# Recognition of a mixed acidic and apolar surface by a nanobody

The site on A-type ATP synthase subunit E from Methanocella arvoryzae posed a problem of mixed chemistry. Its strands exposed apolar side chains, which favor burial, while its helices carried carboxylates, which are costly to strip of water without a polar partner.

Target sequence: MGLDKVVKDIMDKAEADSRDITAKAAAEAAEIKKSAEAEAKQIIAAENARAEQAISKMRQRELSSAKLDVKKAKLNSEKDVLAETHEAFVRQLSTLPREKKADLLQKLVKLAKKDIPQGKIFTNAADADLVKDSGYEYGGNVKCIGGIVVTSVDGSVNLDYTFDSILEDVWTSSMKPVSDILFGSR

Starting nanobody: QVQLVESGGGMVQPGGSLRLSCAASGFTFRLYSMSWVRRAPGKGPEWVSTILRGTGFTNYADSVKGRFTISRDNAKNTLYLQMNSLKPEDTALYYCAAQRRPRDPPHWGQGTQVTVSS

A model of the two together, with the target as the first chain:
Amino acid sequence: MGLDKVVKDIMDKAEADSRDITAKAAAEAAEIKKSAEAEAKQIIAAENARAEQAISKMRQRELSSAKLDVKKAKLNSEKDVLAETHEAFVRQLSTLPREKKADLLQKLVKLAKKDIPQGKIFTNAADADLVKDSGYEYGGNVKCIGGIVVTSVDGSVNLDYTFDSILEDVWTSSMKPVSDILFGSR
Amino acid sequence: QVQLVESGGGMVQPGGSLRLSCAASGFTFRLYSMSWVRRAPGKGPEWVSTILRGTGFTNYADSVKGRFTISRDNAKNTLYLQMNSLKPEDTALYYCAAQRRPRDPPHWGQGTQVTVSS
């Protein structure tokens, strides 16, 4: 029995044990590295998702604020155009040529006669002369753009045929059609 | 639905004062001319006062002129009648009426009772 054989067997076992320990340590290190890389990927993906969500929310806030500003500007512009249109109608009524105003007042008197055969008539101060031949007693002045007010003898029936009231009736019944013509209904 | 609801009636001694109110709903109040009409016991309706839309023109029956004041508050949709120096002959059921255009039938409230007696 040689001493060389015993020594060789001891050395071969020691090398086999050493390779086994080294291989197990390498496998554990590889698994730790793989696990750490997977965790790092998850952290990066979560941070990227949080960043994308924060950017999306910021853009939504900016868009919502811009939409509100545009809506406010549009509504204010449409309000201004409608107000200008109304003022133009008032100005046109206020500056009617005297001949046309007299004709209109005569037509209003004719309408009033259907309901009030006798009574009192009222106008603004400037138009008093235009209704002298109306067949009504002149009752005094009323503050208006133009037109007439007619009252029965006892005062119980009162007809408002002022340009102010007629315009308001036409305007309130025509506001949506006028707005649609000017701005579109969409 | 158009609604007119009168209030402020009651019993008062001759020479006293009352203020009637008429609360309006269901229509654009500022576009309506408003009137007070009263009905005394055993008598037909008697027109009292009118206030026109827009111009604020007011008119009164001779029997109440100088004693009654009609007014309106378009922001509150309310018609008023201030009645001063009340007389026994002012005793009546007082109605509020609303009319938009001269040829439209008026809308009426149910009335509020005013009684002037010792």

All structures and effects on binding described here were a computational model's plausible estimates, not measurements. Residues are numbered sequentially along each chain, without an antibody numbering scheme.

In the starting complex, the binder's Leu52 and Phe57, in the CDR2 loop, lay against the target's strands, while its Arg30, Arg53, Arg100 and Arg103 paired with helical carboxylates. Each variant was made by mutating the best binder so far, called the parent sequence.

## 1. Thr55Gly

Thr55, in CDR2, grazed target Val142, Lys143, Cys144 and Thr162. For Thr55Gly, the predicted binding verdict was neutral, and the parent sequence was retained. Glycine made no lasting contact, which suggested that the threonine side chain had contributed little.

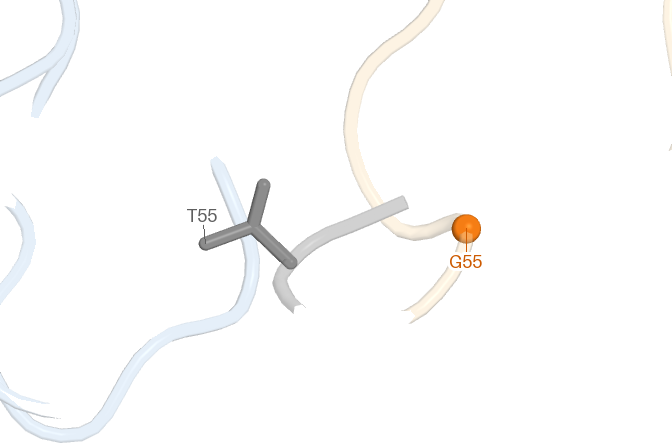
Thr55Gly is shown with the old binder laid onto the new pose, the old side chain gray and the new residue orange; target residues, elsewhere blue, are too distant to be drawn. Only one of the repeated predictions is pictured each time, with dashes for its possible hydrogen bonds; only those that persist from model to model count as bonds in the text.

## 2. Thr55Ile, Phe57Val and Asn59Leu

In CDR2, Phe57 rested on target Phe122, Val142, Val149 and Thr151, while Thr55 and Asn59 made only glancing contacts. Upon these mutations, the complex was predicted to form far less readily, and none was kept. No reliable pose emerged. Valine may have been too small to cover the apolar patch, although its effect was not isolated.

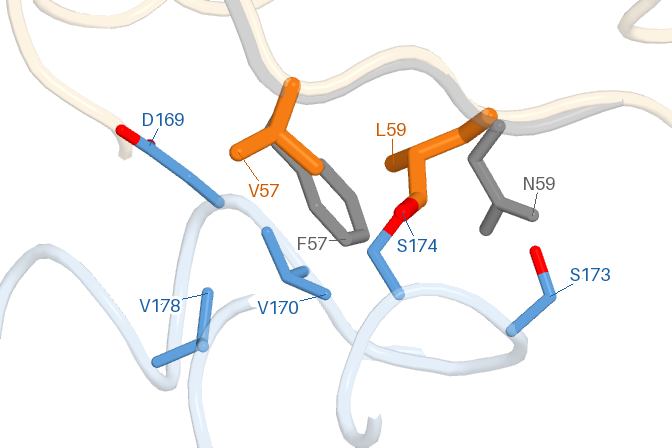
Phe57Val and Asn59Leu are shown near target Asp169, Val170 and Ser173, with the old binder laid onto the new pose.

## 3. Leu52Tyr, Arg53Gln and Arg101His

Leu52 lay against target Val149 and Asp160, Arg53 engaged target Ser165 and Asp169, and Arg101, in CDR3, brushed the same Asp169. Judged against the parent sequence, this variant's predicted hold was far looser, and it was set aside. The binder could not be placed with confidence, leaving crowding by tyrosine and loss of positive charge as possible causes.

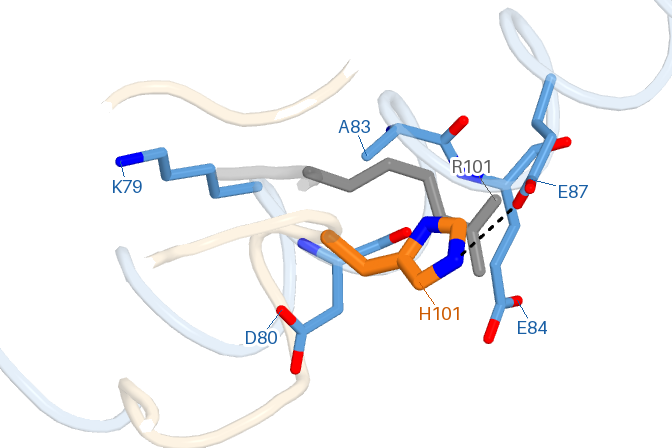
Arg101His is shown near target Lys79, Asp80 and Glu84, with the old binder laid onto the new pose.

## 4. Thr55Ile, Phe57Arg and Arg100Tyr

Thr55 sat at the rim, Phe57 covered the apolar patch, and Arg100, in CDR3, formed a salt bridge with target Asp169. It seemed from the prediction that this variant bound far less strongly than the parent sequence, which was retained. Its pose was again uncertain. A charged side chain would suit the apolar patch poorly, but the other mutations may have shared the blame.

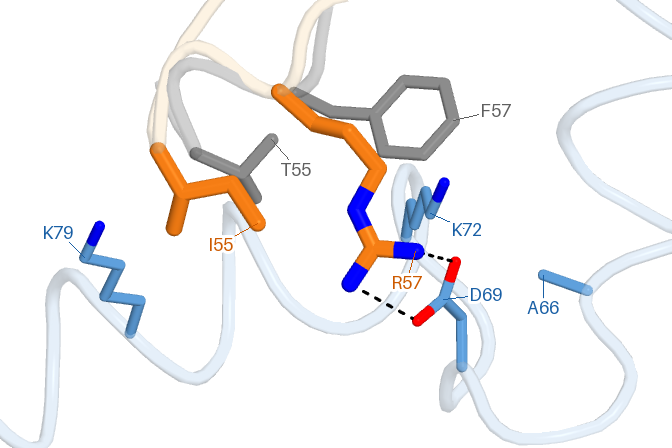
Phe57Arg and Thr55Ile are shown near target Ala66, Asp69 and Lys72, with the old binder laid onto the new pose.

## 5. Arg53Asn

Arg53, in CDR2, leaned on target Ser165, hydrogen-bonded to its backbone and paired with target Asp169. For Arg53Asn, the computed binding verdict was unfavorable, and the mutation was dropped. Asparagine only skimmed target Asp160 and Ser165. Being short and neutral, it presumably could not replace arginine's links to the helix.

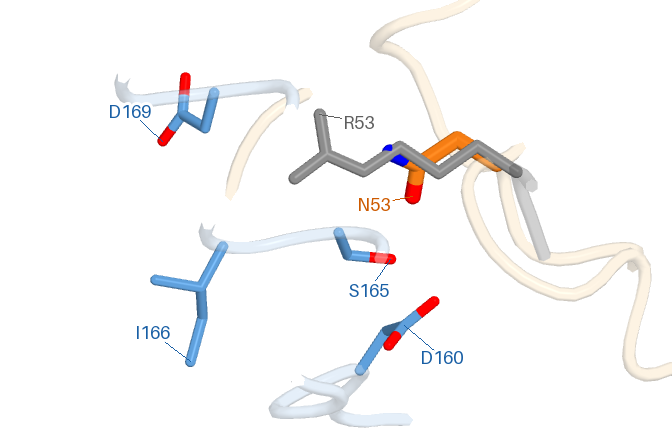
Arg53Asn is shown with target Asp160, Ser165, Ile166 and Asp169.

## 6. Arg53Gln, Thr55Gly and Pro102Ile

Arg53 reached the acidic helix, Thr55 lay at the rim, and Pro102, in CDR3, rested on target Leu159 and Tyr161. Upon these mutations, the modelled complex formed about as readily, so the parent sequence stood. Gln53 lacked the salt bridge, while Ile102 nestled against target Asp115, Ile116, Val157 and Leu159. Added packing may have offset a polar loss.

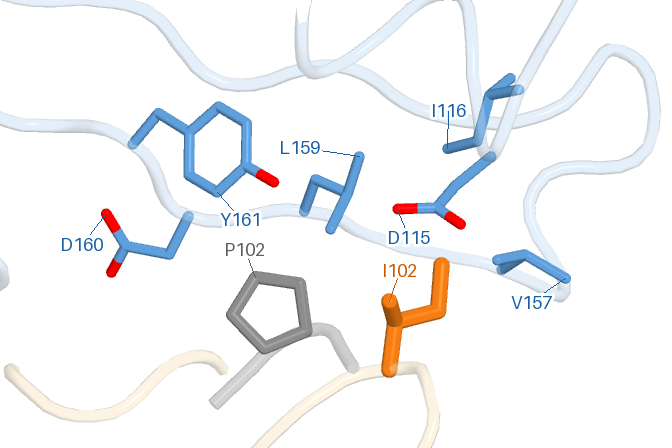
Pro102Ile is shown with target Asp115, Ile116, Val157, Leu159 and Tyr161.

## 7. Thr55Ser

This mutation removed a methyl group from Thr55, which lightly touched the target loop from Val142 to Cys144. Compared with the parent sequence, the expected hold was neither firmer nor looser, and serine was not adopted. It grazed only target Lys143, so the methyl group appeared dispensable.

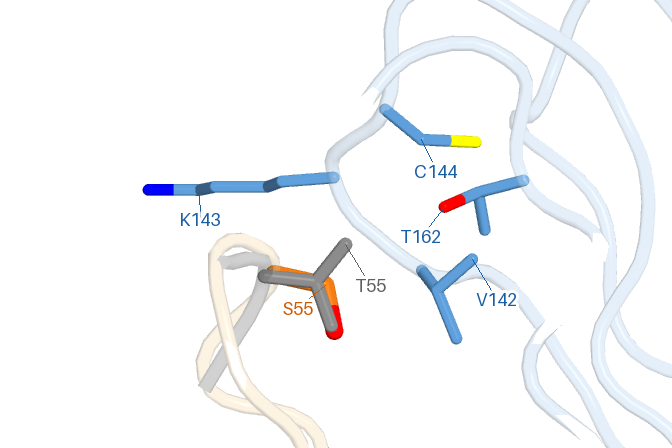
Thr55Ser is shown with target Val142, Lys143, Cys144 and Thr162.

## 8. Arg101Asn

Arg101 made marginal contact with target Asp169. The Arg101Asn variant seemed, by prediction, to bind about as strongly as the parent sequence, which remained in place. Asparagine found no steady partner, and binder Arg100 also lost its salt bridge to target Asp169. Either these interactions mattered little, or new ones, such as a hydrogen bond from binder Arg30 to target Thr172, compensated.

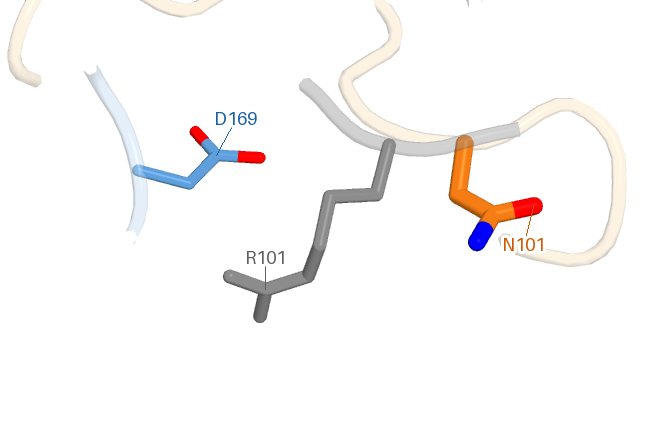
Arg101Asn is shown with target Asp169.

## 9. Thr55Tyr

An aromatic ring replaced the threonine that skirted target Val142 to Cys144. The predicted binding verdict on Thr55Tyr was unfavorable, and it was not kept. Tyrosine made no stable contact, while binder Phe57 lost its packing against target Val142 and Val149, and binder Leu52 parted from target Asp160. Since glycine and serine had been tolerated, the added bulk probably unsettled CDR2.

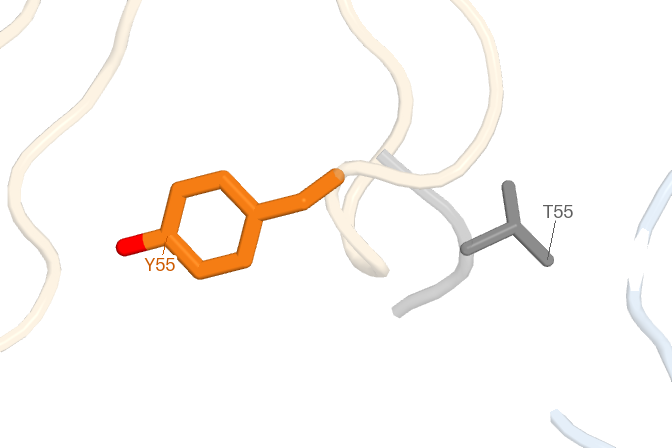
Thr55Tyr is shown with the old binder laid onto the new pose and no target residue near enough to be drawn.

## 10. Leu52Tyr and Arg100His

Leu52 contacted target Val149 and Asp160, and Arg100 paired with target Asp169. Upon the double mutation, the complex was expected to form far less readily, and the variant was discarded. No trustworthy pose was available to explain this. Both variants carrying Tyr52 had fared very poorly, hinting at limited room over the strands, but both had also lost arginine.

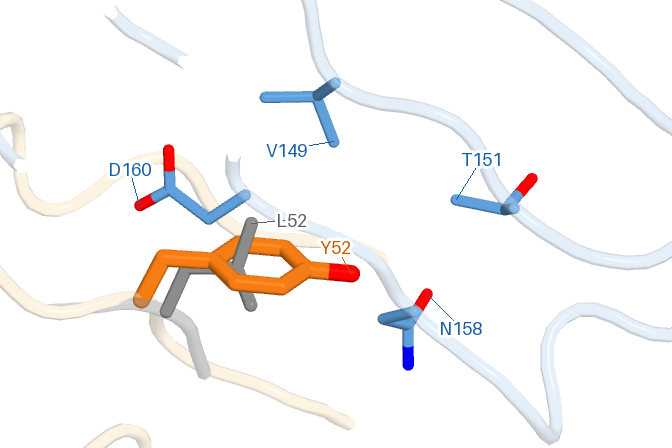
Leu52Tyr is shown with target Val149, Thr151, Asn158 and Asp160.

## 11. Arg53Gln and Arg103Gly

Arg53 engaged target Ser165 and Asp169. Arg103, in CDR3, bonded to target Asp115 and the backbone of target Leu111, but lay near the like charge of target Lys114. Judged against the parent sequence, the predicted hold was slightly firmer, and both mutations were carried forward.

Gly103 made no persistent contact. Gln53 hydrogen-bonded to target Ser165 and lay against target Asp160, which gained a hydrogen bond from the backbone of binder Gly54. These contacts or relief of charge repulsion may have helped, but the two effects were not separated.

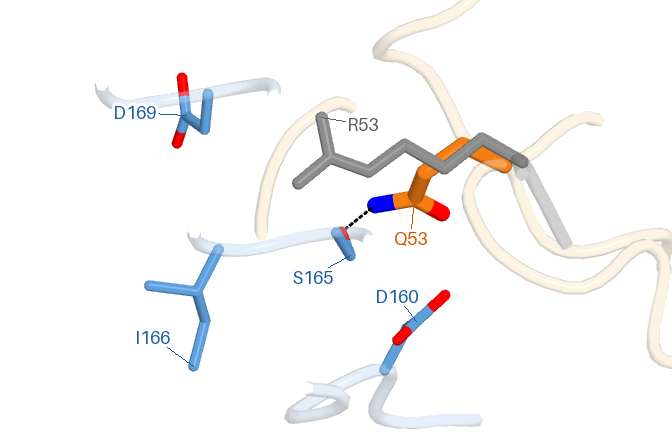
Arg53Gln is shown with target Asp160, Ser165, Ile166 and Asp169.

## 12. Gly56Asn and Gly103His

Neither Gly56, in CDR2, nor Gly103 had a steady target contact. The variant appeared in the model to bind about as strongly as the parent sequence, and it was not adopted. His103 hydrogen-bonded to target Asp115, while Asn56 remained unpartnered. The new bond perhaps only repaid the cost of displacing water.

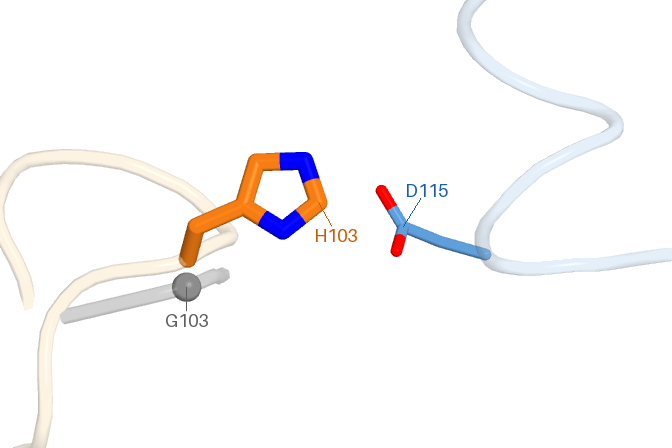
Gly103His is shown with target Asp115.

## 13. Gln53Arg, Thr55Gly and Gly56Asn

In the parent sequence, Gln53 touched target Asp160 and Ser165, Thr55 rested on target Thr162, and Gly56 was free. For this combination, the computed binding verdict was slightly favorable, and it became the parent sequence.

Arg53 regained its links to target Ser165 and Asp169, Gly55 made no lasting contact, and Asn56 hydrogen-bonded to the backbone of target Lys143. The flexible neighboring glycine may have let asparagine reach that loop, although no mutation could be credited alone.

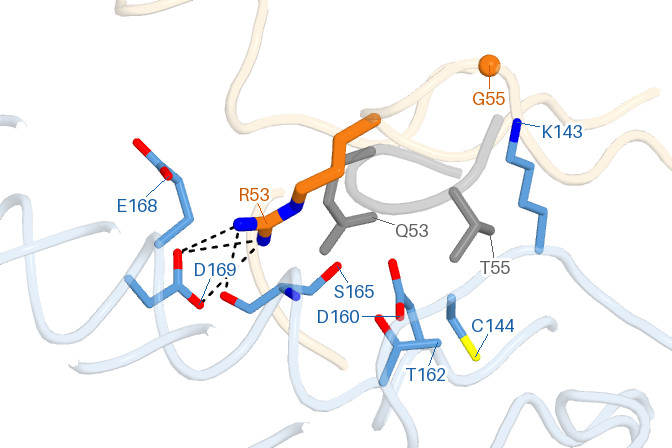
Gln53Arg and Thr55Gly are shown with target Lys143, Asp160, Thr162, Ser165 and Asp169.

## 14. Pro102Val

Pro102 lay against target Leu159 and Tyr161. Upon Pro102Val, the complex was predicted to form more readily, and the mutation was carried forward. Valine kept the contact with target Leu159 and exchanged Tyr161 for target Asp115 and Val157. Its compact, branched side chain probably fitted this largely apolar surface better, and release of proline's backbone constraint may also have helped.

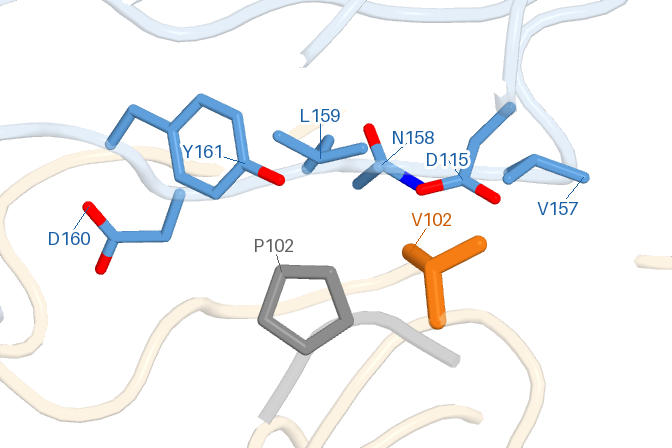
Pro102Val is shown with target Asp115, Val157, Leu159 and Tyr161.

## 15. Leu31Phe, Asn56Leu and Val102Phe

Leu31, in CDR1, leaned on target Glu168, Asn56 bonded to the backbone of target Lys143, and Val102 touched target Asp115, Val157 and Leu159. Relative to the parent sequence, the modelled hold was looser, and the variant was set aside.

Phe31 extended to target Thr172, Leu56 touched target Lys143 without the hydrogen bond, and Phe102 reached the same partners as valine. The lost bond or crowding at position 102 could have been responsible. Binder Arg100 also lost its salt bridge.

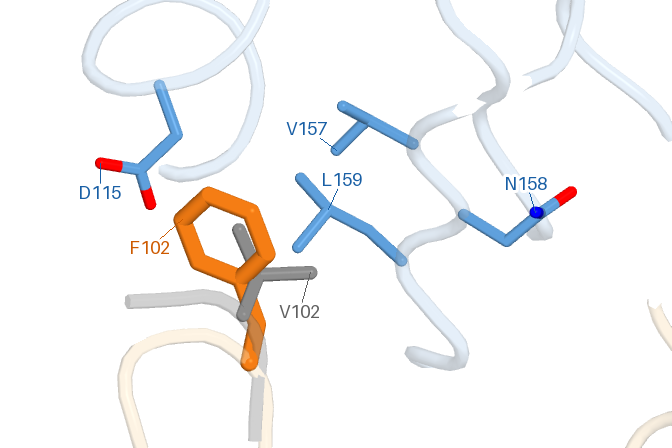
Val102Phe is shown with target Asp115, Val157, Asn158 and Leu159.

## 16. Leu31Thr

A smaller, polar residue replaced the leucine resting on target Glu168. It seemed from the prediction that this variant bound about as strongly as the parent sequence, which was retained. Thr31 scarcely reached the glutamate, but binder Arg53 gained a salt bridge to it as binder Arg100 lost its own to target Asp169. The acidic helix apparently accepted alternative pairings.

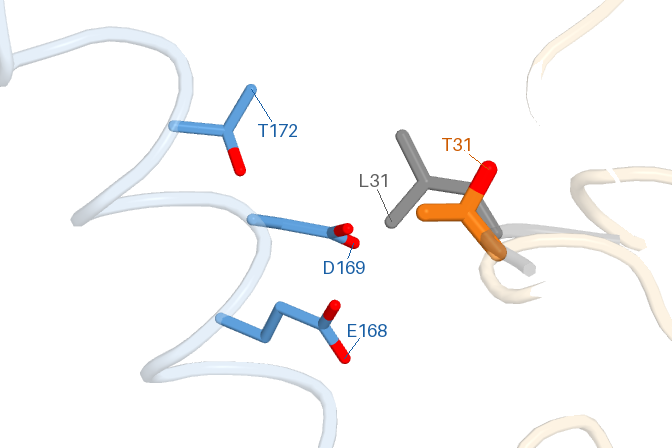
Leu31Thr is shown with target Glu168, Asp169 and Thr172.

## What the target asked of a binder

The best design was variant 14, which differed from the start by Thr55Gly, Gly56Asn, Pro102Val and Arg103Gly. Its predicted binding was far better than that of the starting nanobody, and its interface was modelled with confidence.

Final sequence: QVQLVESGGGMVQPGGSLRLSCAASGFTFRLYSMSWVRRAPGKGPEWVSTILRGGNFTNYADSVKGRFTISRDNAKNTLYLQMNSLKPEDTALYYCAAQRRVGDPPHWGQGTQVTVSS

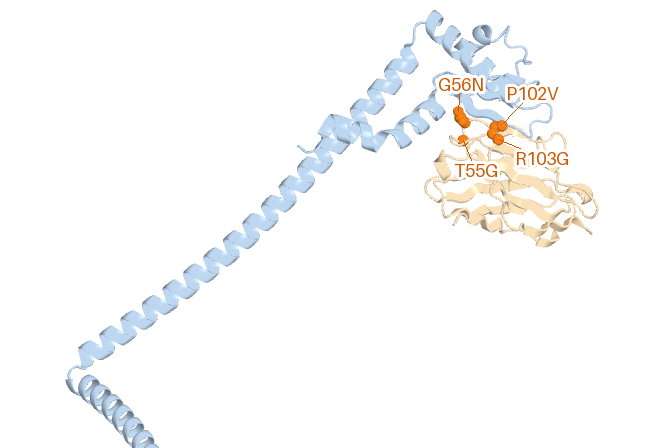
The whole final complex is shown with the target pale blue, the binder pale orange and the side chains that differ from the start as orange spheres.

The predictions favored apolar binder residues of suitable size over the target's strands: an aromatic ring at 57, leucine at 52 and valine at 102. Only the valine was supported by a single mutation; the other two were inferred from contacts and combined changes. Binder Trp47 and Thr50, never varied, added contacts with target Gly155, Ser156 and Asn158.

Around this core, the predictions favored arginines facing target Glu168 and Asp169, supplied by binder positions 30, 53 and 100, although individual salt bridges could be traded and Gln53 was tolerated in some combinations. They also favored a small residue at 55 beside a hydrogen-bonding one at 56, while positions 31, 101 and 103 were more permissive. They disfavored tyrosine at 55 and asparagine at 53 and, less certainly, enlarging residue 52, placing phenylalanine at 102 or removing the ring at 57.